# Substitutions in a minibinder against ribosome-binding factor RbfA

The target is the 30S ribosome-binding factor RbfA from an unclassified Hydrogenobaculum.

Target sequence: MSKQKDMLKRTIEKEVANILVKDIENIPGFVTVNGVLLSEDGKNVLISISVLEKDKEDAVLKRLQSARDYIRHLLAKRIKTKSLPKIDFVVSKED

Starting binder sequence: SEEEEEFASFVQELARQAVRAMRQIVKELRAKGEPSFETLAEAFAELLRQFRQNLEIYRRDLEENQ

Structure prediction before any mutation:
């Protein structure tokens, strides 16, 4: 169970990074996916990001949040599942 | 392979974004006054750290899929 969830987390991390770099236009900063937290019931995914430009964190977060449904759609297609968890984004505190 | 081509495409696009970000950072620093070498070096080092972090996500997935 935990091994399967760990593999899913790694796949989501990679595929979201791909989507953010290739498929989402007008992100107003340089974004890095730091990690993914999958809820115990598997219904929610929280994607932790950092933004190189500290003064652009809020703008980047708002841009990604506005695209959540689109990002989830692309992610579901890449993972080939109809039951992908709901996704959301947070900015990580760098130490 | 298709996975290697996807990774190369990811790296190419990420590099484009990194260059764009660095140009903007330098532009904004110069608007605040002439930035020191240390300030520029720290900004570039942080960009490289984050660039590497993006690549590590691919590396971890490739290792687990082998």
């Amino acid at each position: 169970m935990s091994k399967q969830k760990d593999m899913l987390k790694r796949t989501i991390e990679k595929e979201v990074a791909n989507i953010l770099v290739k498929d989402i236009e007008n992100i107003p900063g340089f974004v890095t996916v730091n990690g993914v937290l999958l809820s115990e019931d598997g219904k929610n995914v929280l994607i932790s990001i950092s933004v190189l430009e500290k003064d652009k964190e809020d703008a980047v977060l708002k841009r990604l949040q506005s695209a959540r449904d689109y990002i989830r759609h692309l992610l579901a297609k890449r993972i080939k599942t109809k039951s992908l968890p709901k996704i959301d984004f947070v900015v990580s505190k760098e130490d | 392979s298709e996975e290697e081509e996807e990774f190369a495409s990811f790296v190419q696009e990420l590099a484009r974004q990194a260059v764009r970000a660095m140009r903007q950072i330098v532009k904004e620093l110069r608007a605040k006054g002439e930035p020191s070498f240390e300030t520029l070096a720290e900004a570039f080092a942080e960009l490289l750290r984050q660039f590497r972090q993006n690549l590590e996500i691919y590396r971890r997935d490739l290792e687990e899929n082998q």

All structures and outcomes here are computed predictions, with no experimental confirmation.

## Q17N and Q50H

With Q17N and Q50H, the binder is predicted to bind more tightly than the starting design. Asn17, on its first helix, stays against target Phe30 but gives up glutamine's contacts with target Val21. His50, on the second helix, still packs against target Phe30 and Leu52, without the former hydrogen bonds to Thr32 and the Leu52 backbone. These losses do not explain the gain. The variant becomes the incumbent, the best design so far.

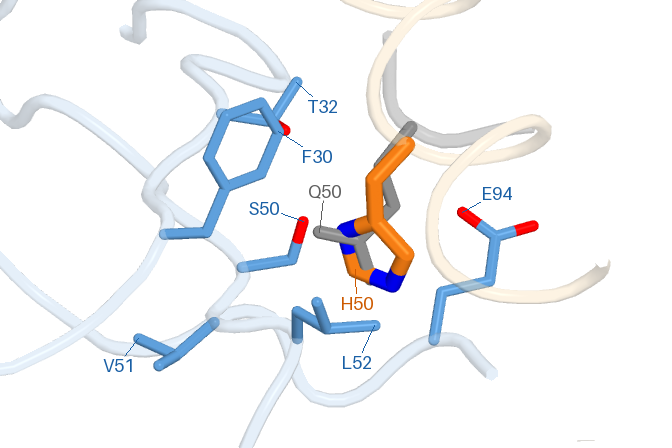
Q50H near target Phe30, Thr32 and Leu52, with the old side chain gray, the new one orange and target residues blue. Only one of the repeated predictions is pictured each time, with dashes for its possible hydrogen bonds; the text counts only contacts that most of the models share.

## F10M

Once F10M is introduced, the modelled interaction weakens sharply. Binder Phe10 rests on Ala17, Asn18 and Val21 of a target helix, whereas methionine only grazes Asn18, Val21 and Lys22. A broad, rigid ring probably covers this surface better than a flexible chain.

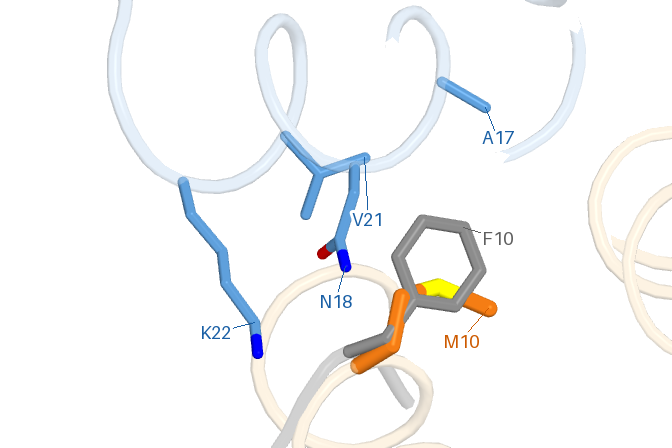
F10M beside target Ala17, Asn18, Val21 and Lys22.

## E6D and L47K

The E6D and L47K variant shows greatly reduced predicted binding. In the incumbent, Glu6 forms a salt bridge with target Arg78, and Leu47 packs on target Phe30 and Leu52. The variant cannot be placed reliably, but a shorter acid and a charge on a hydrophobic patch are both plausible liabilities.

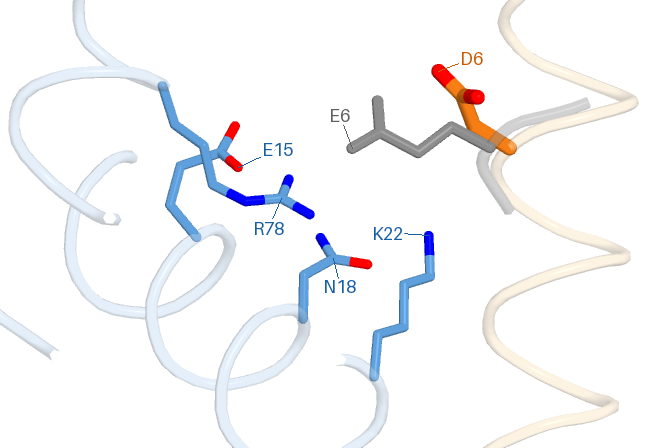
E6D overlaid on the earlier pose, with target Glu15, Asn18, Lys22 and Arg78.

## F10Q and E64R

F10Q with E64R is predicted to weaken binding substantially. Gln10 touches target Asn18 and Lys22 but leaves the nonpolar Ala17 and Val21. Arg64 loses glutamate's salt bridge to target Arg10 and finds no stable partner. Either may contribute, though losing the ring at position 10 is already costly alone.

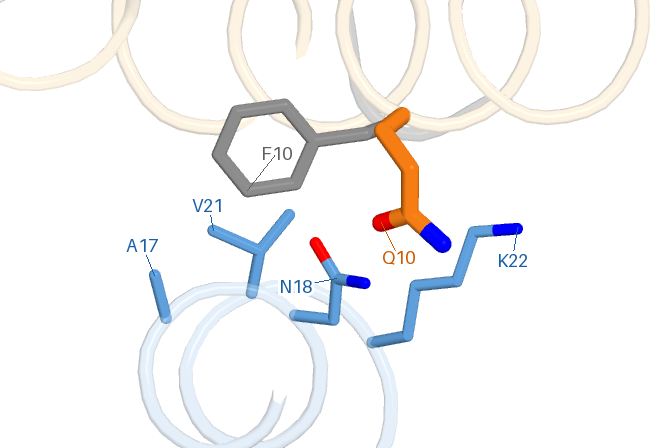
F10Q with target Ala17, Asn18, Val21 and Lys22.

## E3L and D61F

E3L with D61F appears to improve binding in the model. Phe61 trades aspartate's salt bridge with target Lys14 for packing against target Arg10, Thr11 and Lys14, whose long side chains offer nonpolar stretches that can suit a ring. Binder Glu6 now pairs with Lys14 instead of Arg78, while binder Glu64 loses its bridge to Arg10. Leu3 makes no lasting contact, so Phe61 is the likelier contributor, although neither is tested alone. Both pass into the new incumbent.

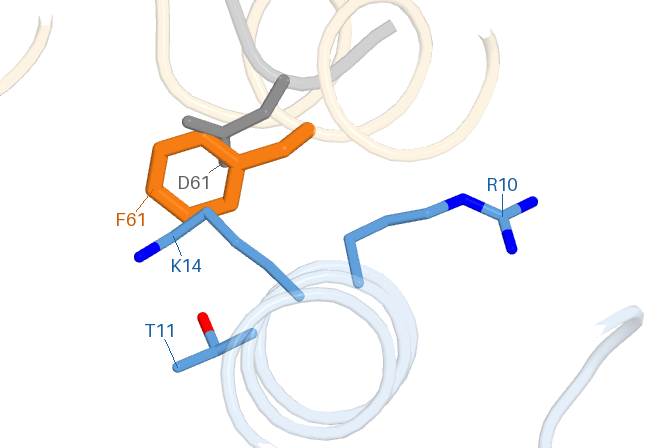
D61F beside target Arg10, Thr11 and Lys14.

## F51E and Y58K

Carrying F51E and Y58K, the binder is expected to bind far more loosely, and its position on the target is uncertain. Binder Tyr58 had packed on target Lys14 and hydrogen-bonded to Asn18; a lysine there might be repelled by Lys14. Binder Phe51 only brushes target Phe30, so glutamate might instead disturb the binder's own packing.

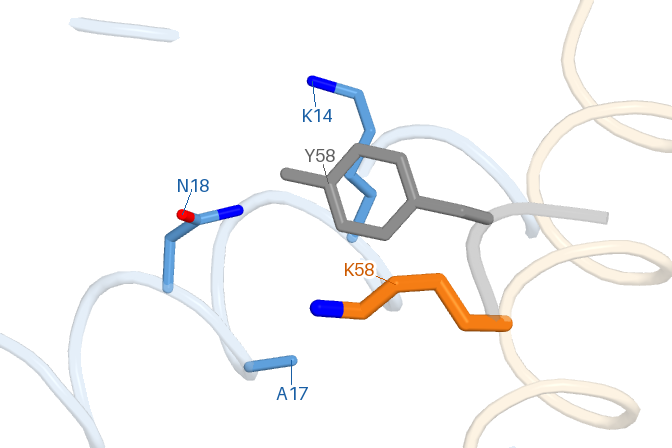
Y58K overlaid on the earlier pose, with target Lys14, Ala17 and Asn18.

## E6L and F10L

With E6L and F10L in place, the predicted interaction weakens greatly, and no dependable pose emerges. Leu6 cannot reproduce glutamate's salt bridge to target Lys14 or its hydrogen bond to Asn18. Leu10 remains hydrophobic but lacks the aromatic face that covered target Ala17, Asn18 and Val21.

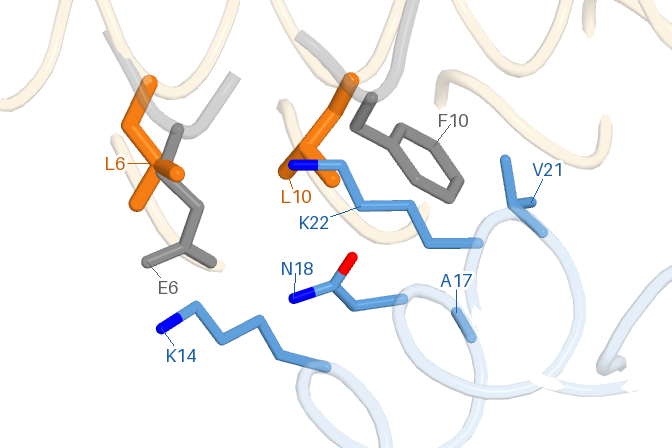
F10L and E6L with target Lys14, Ala17, Asn18, Val21 and Lys22.

## F51M and I57L

The F51M and I57L variant shows reduced predicted binding. Met51 packs on target Phe30 more fully than phenylalanine did. Leu57 keeps isoleucine's contact with target Glu13 but exchanges Lys14 for Val33. The altered branching may fit less well, but the contacts give no clear cause.

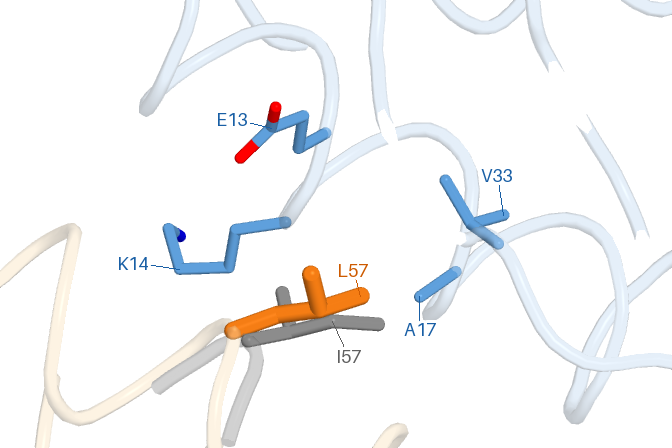
I57L among target Glu13, Lys14, Ala17 and Val33.

## Y58P

Y58P is predicted to strengthen binding. Proline gives up tyrosine's contacts with target Lys14 and Asn18 and makes no persistent ones itself. Binder Glu6 now packs against both residues, though without its hydrogen bond to Asn18, and binder Leu14 regains target Val21. The benefit is probably indirect, perhaps from freed space or a shift in the second helix. This variant becomes the incumbent.

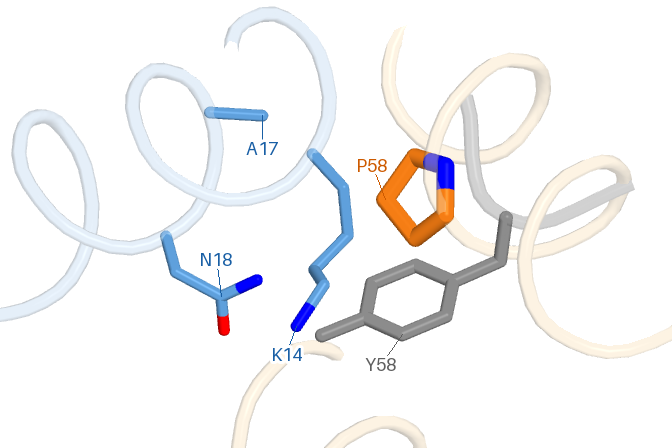
Y58P near target Lys14, Ala17 and Asn18.

## E6A and A18L

E6A with A18L appears to impair modelled binding severely. Ala6 loses the salt bridge to target Lys14 and the packing on Lys14 and Asn18. Leu18, despite its size, makes less contact with target Phe30 than alanine did, suggesting that the ring sits too close to leave room for it.

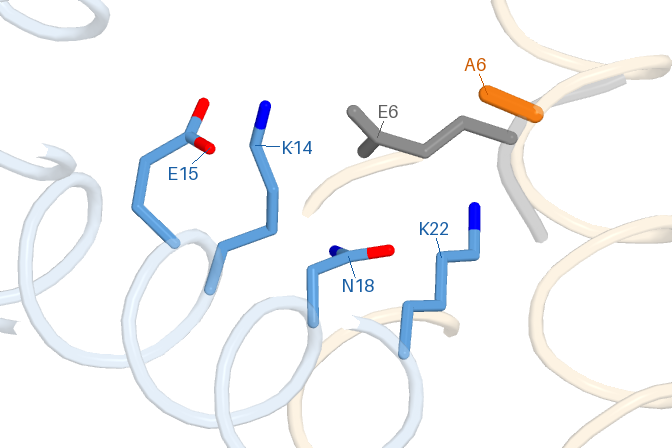
E6A with target Lys14, Glu15, Asn18 and Lys22.

## Q24L and F61P

Given Q24L and F61P, the binder is predicted to bind much more loosely, with no trustworthy pose. Binder Gln24 only skims target Lys56, whereas Phe61 packs on target Met7, Arg10 and Lys14. Proline removes that ring and may distort the helix, making it the likelier cause.

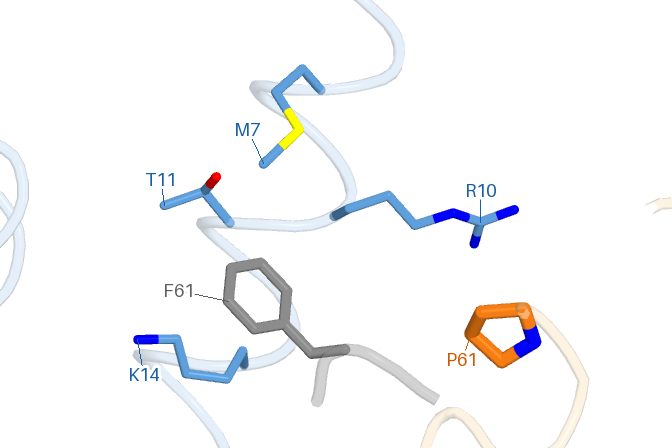
F61P overlaid on the earlier pose, with target Met7, Arg10, Thr11 and Lys14.

## E13Q

Once E13Q is introduced, the predicted interaction stays about the same. Gln13 retains glutamate's packing on target Lys22 and adds Val21, so the charge seems dispensable. The incumbent keeps Glu13.

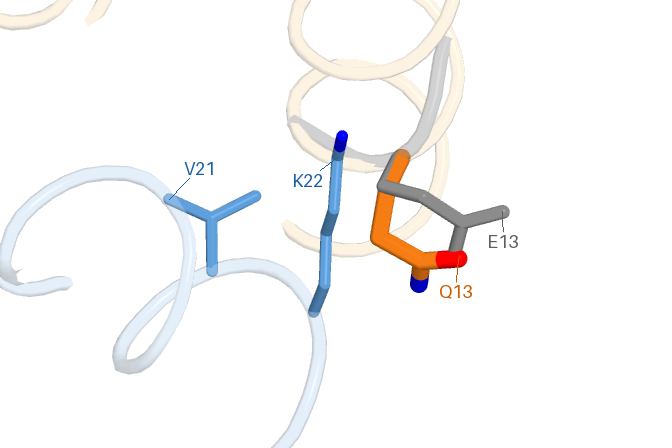
E13Q beside target Val21 and Lys22.

## E6Y and E46F

The E6Y and E46F variant shows reduced binding in the model. Tyr6 hydrogen-bonds to target Glu15, removing a like-charge pairing, and stays against Asn18, but forfeits the Lys14 salt bridge. Phe46 scarcely reaches target Leu52, on which glutamate packed. The new rings apparently fail to repay these losses.

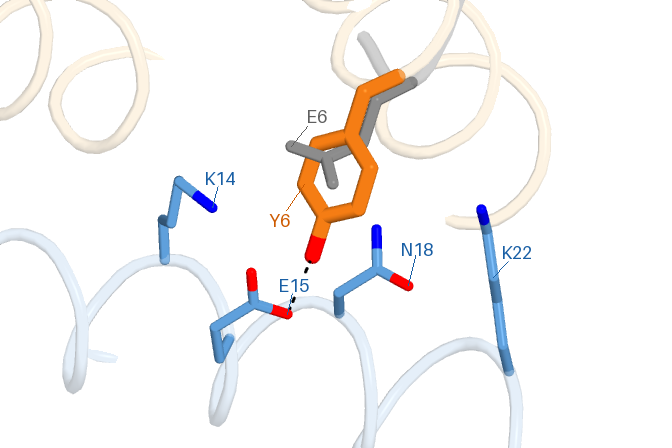
E6Y with target Lys14, Glu15, Asn18 and Lys22.

## L14Q and I57F

L14Q with I57F is predicted to weaken binding greatly. Gln14 still meets target Val21 and Phe30, but places a polar amide between hydrophobic groups. Phe57 keeps target Glu13, Val33 and Asn34, leaves Lys14 and reaches Gly35. Binder Asn17 also loses a hydrogen bond to the target Val21 backbone, which it forms in the incumbent.

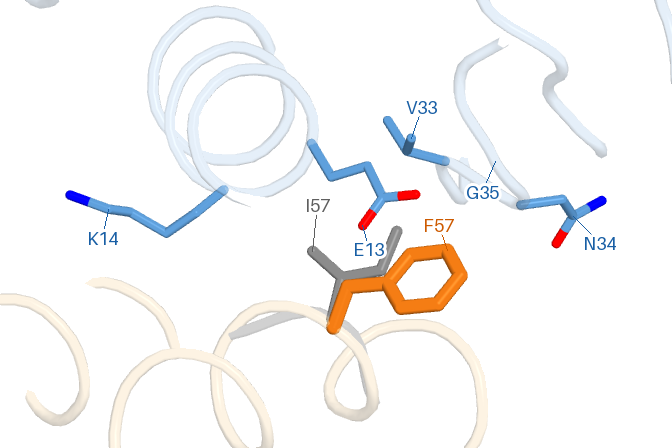
I57F among target Glu13, Lys14, Val33, Asn34 and Gly35.

## A18P and R60K

A18P with R60K appears to impair predicted binding heavily, leaving the pose unresolved. Lys60 keeps the positive charge that arginine held near target Arg10. Pro18 is the more drastic change and probably disrupts the first helix where it meets target Phe30.

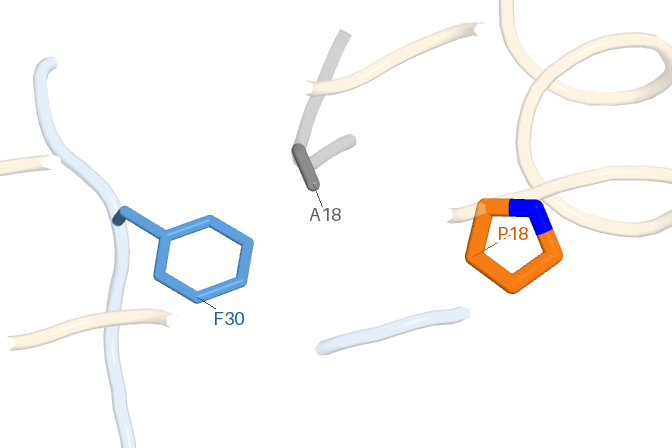
A18P overlaid on the earlier pose, with target Phe30.

## L14F and Q53Y

With L14F and Q53Y, the binder is expected to bind far more loosely and cannot be positioned with confidence. Binder Leu14 had packed on target Val21 and Phe30, and Gln53 on target Thr32. Either larger ring could crowd the interface.

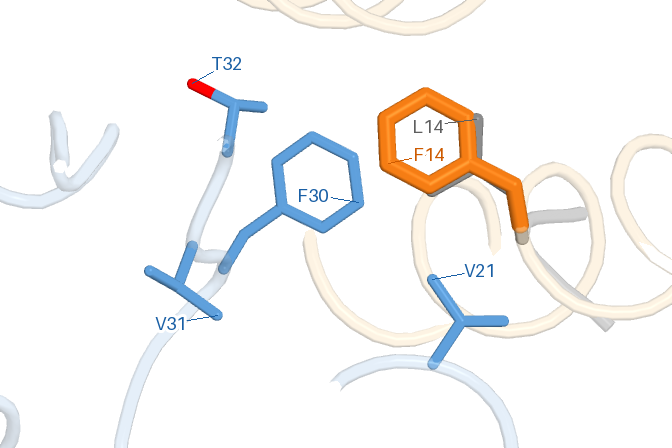
L14F near target Val21, Phe30, Val31 and Thr32.

## E46S

After E46S, the modelled interaction is essentially unchanged. Serine loses most of glutamate's contact with target Leu52, suggesting that this packing contributes little. The incumbent keeps Glu46.

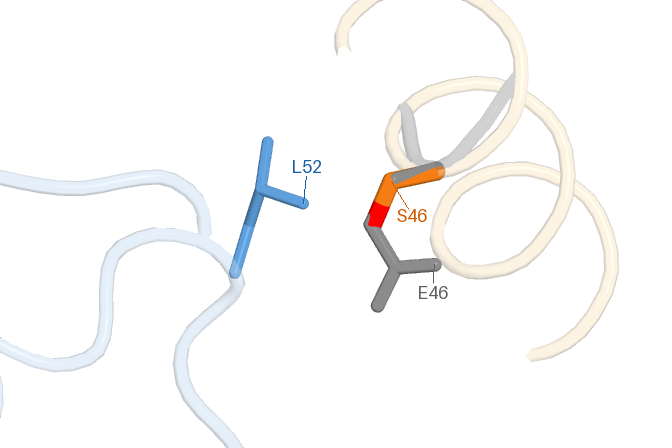
E46S beside target Leu52.

## R49K and I57F

The R49K and I57F variant shows much weaker predicted binding. Neither residue at binder position 49 engages the target consistently. Phe57 again trades target Lys14 for Gly35, and binder Glu6 loses its packing on Lys14 and Asn18. Both Phe57 variants fare poorly, suggesting that the ring is too bulky, although it is never tested alone.

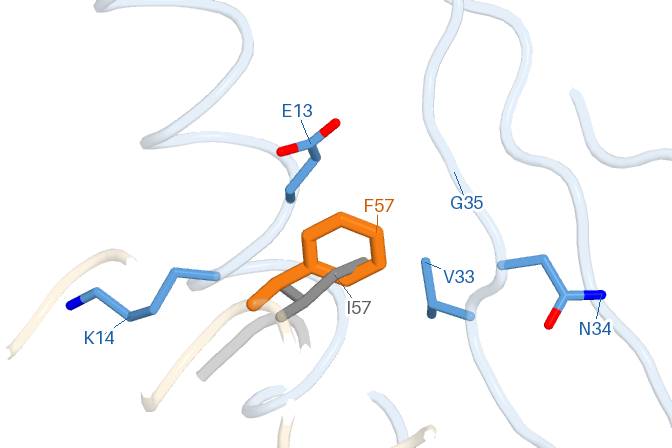
I57F with target Glu13, Lys14, Val33, Asn34 and Gly35.

## The final design

The best design carries E3L, Q17N, Q50H, Y58P and D61F. It is predicted to bind far better than the starting design, with a confidently modelled interface.

Final binder sequence: SELEEEFASFVQELARNAVRAMRQIVKELRAKGEPSFETLAEAFAELLRHFRQNLEIPRRFLEENQ

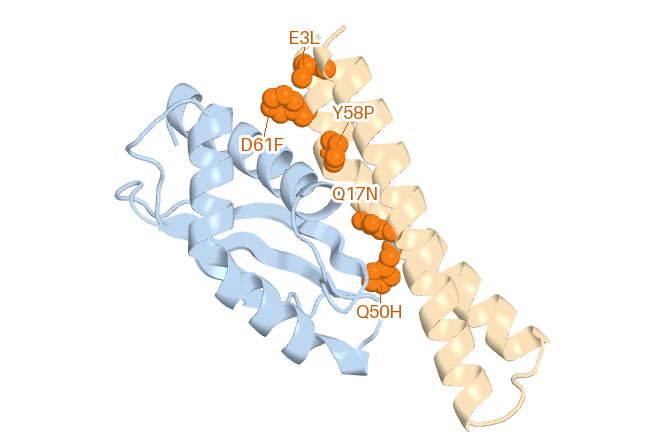
The final complex, with the target pale blue, the binder pale orange and side chains that differ from the start as orange spheres.

## What the predictions favor

The predictions favor nonpolar cover for target Val21, Phe30 and Leu52. On the binder's first helix, this means aromatic Phe10, medium-sized Leu14 and small Ala18. On the second, Leu47 and His50 cover Phe30 and Leu52. Binder Asn17 and Asn54 add hydrogen bonds to the target's Val21 backbone and Thr32, respectively.

Around target Lys14, the favored binder residues are glutamate at 6 for a salt bridge, isoleucine at 57, and phenylalanine at 61, which also lies against target Met7 and Arg10. Position 58 does better with proline than tyrosine, while 13 tolerates glutamine and 46 serine.

The clearest change to avoid is loss of the ring at binder position 10. Evidence from paired substitutions also argues against replacing Glu6, adding bulk at 14, 18 or 57, making 14 polar, placing lysine at 47, and putting proline at 18 or 61.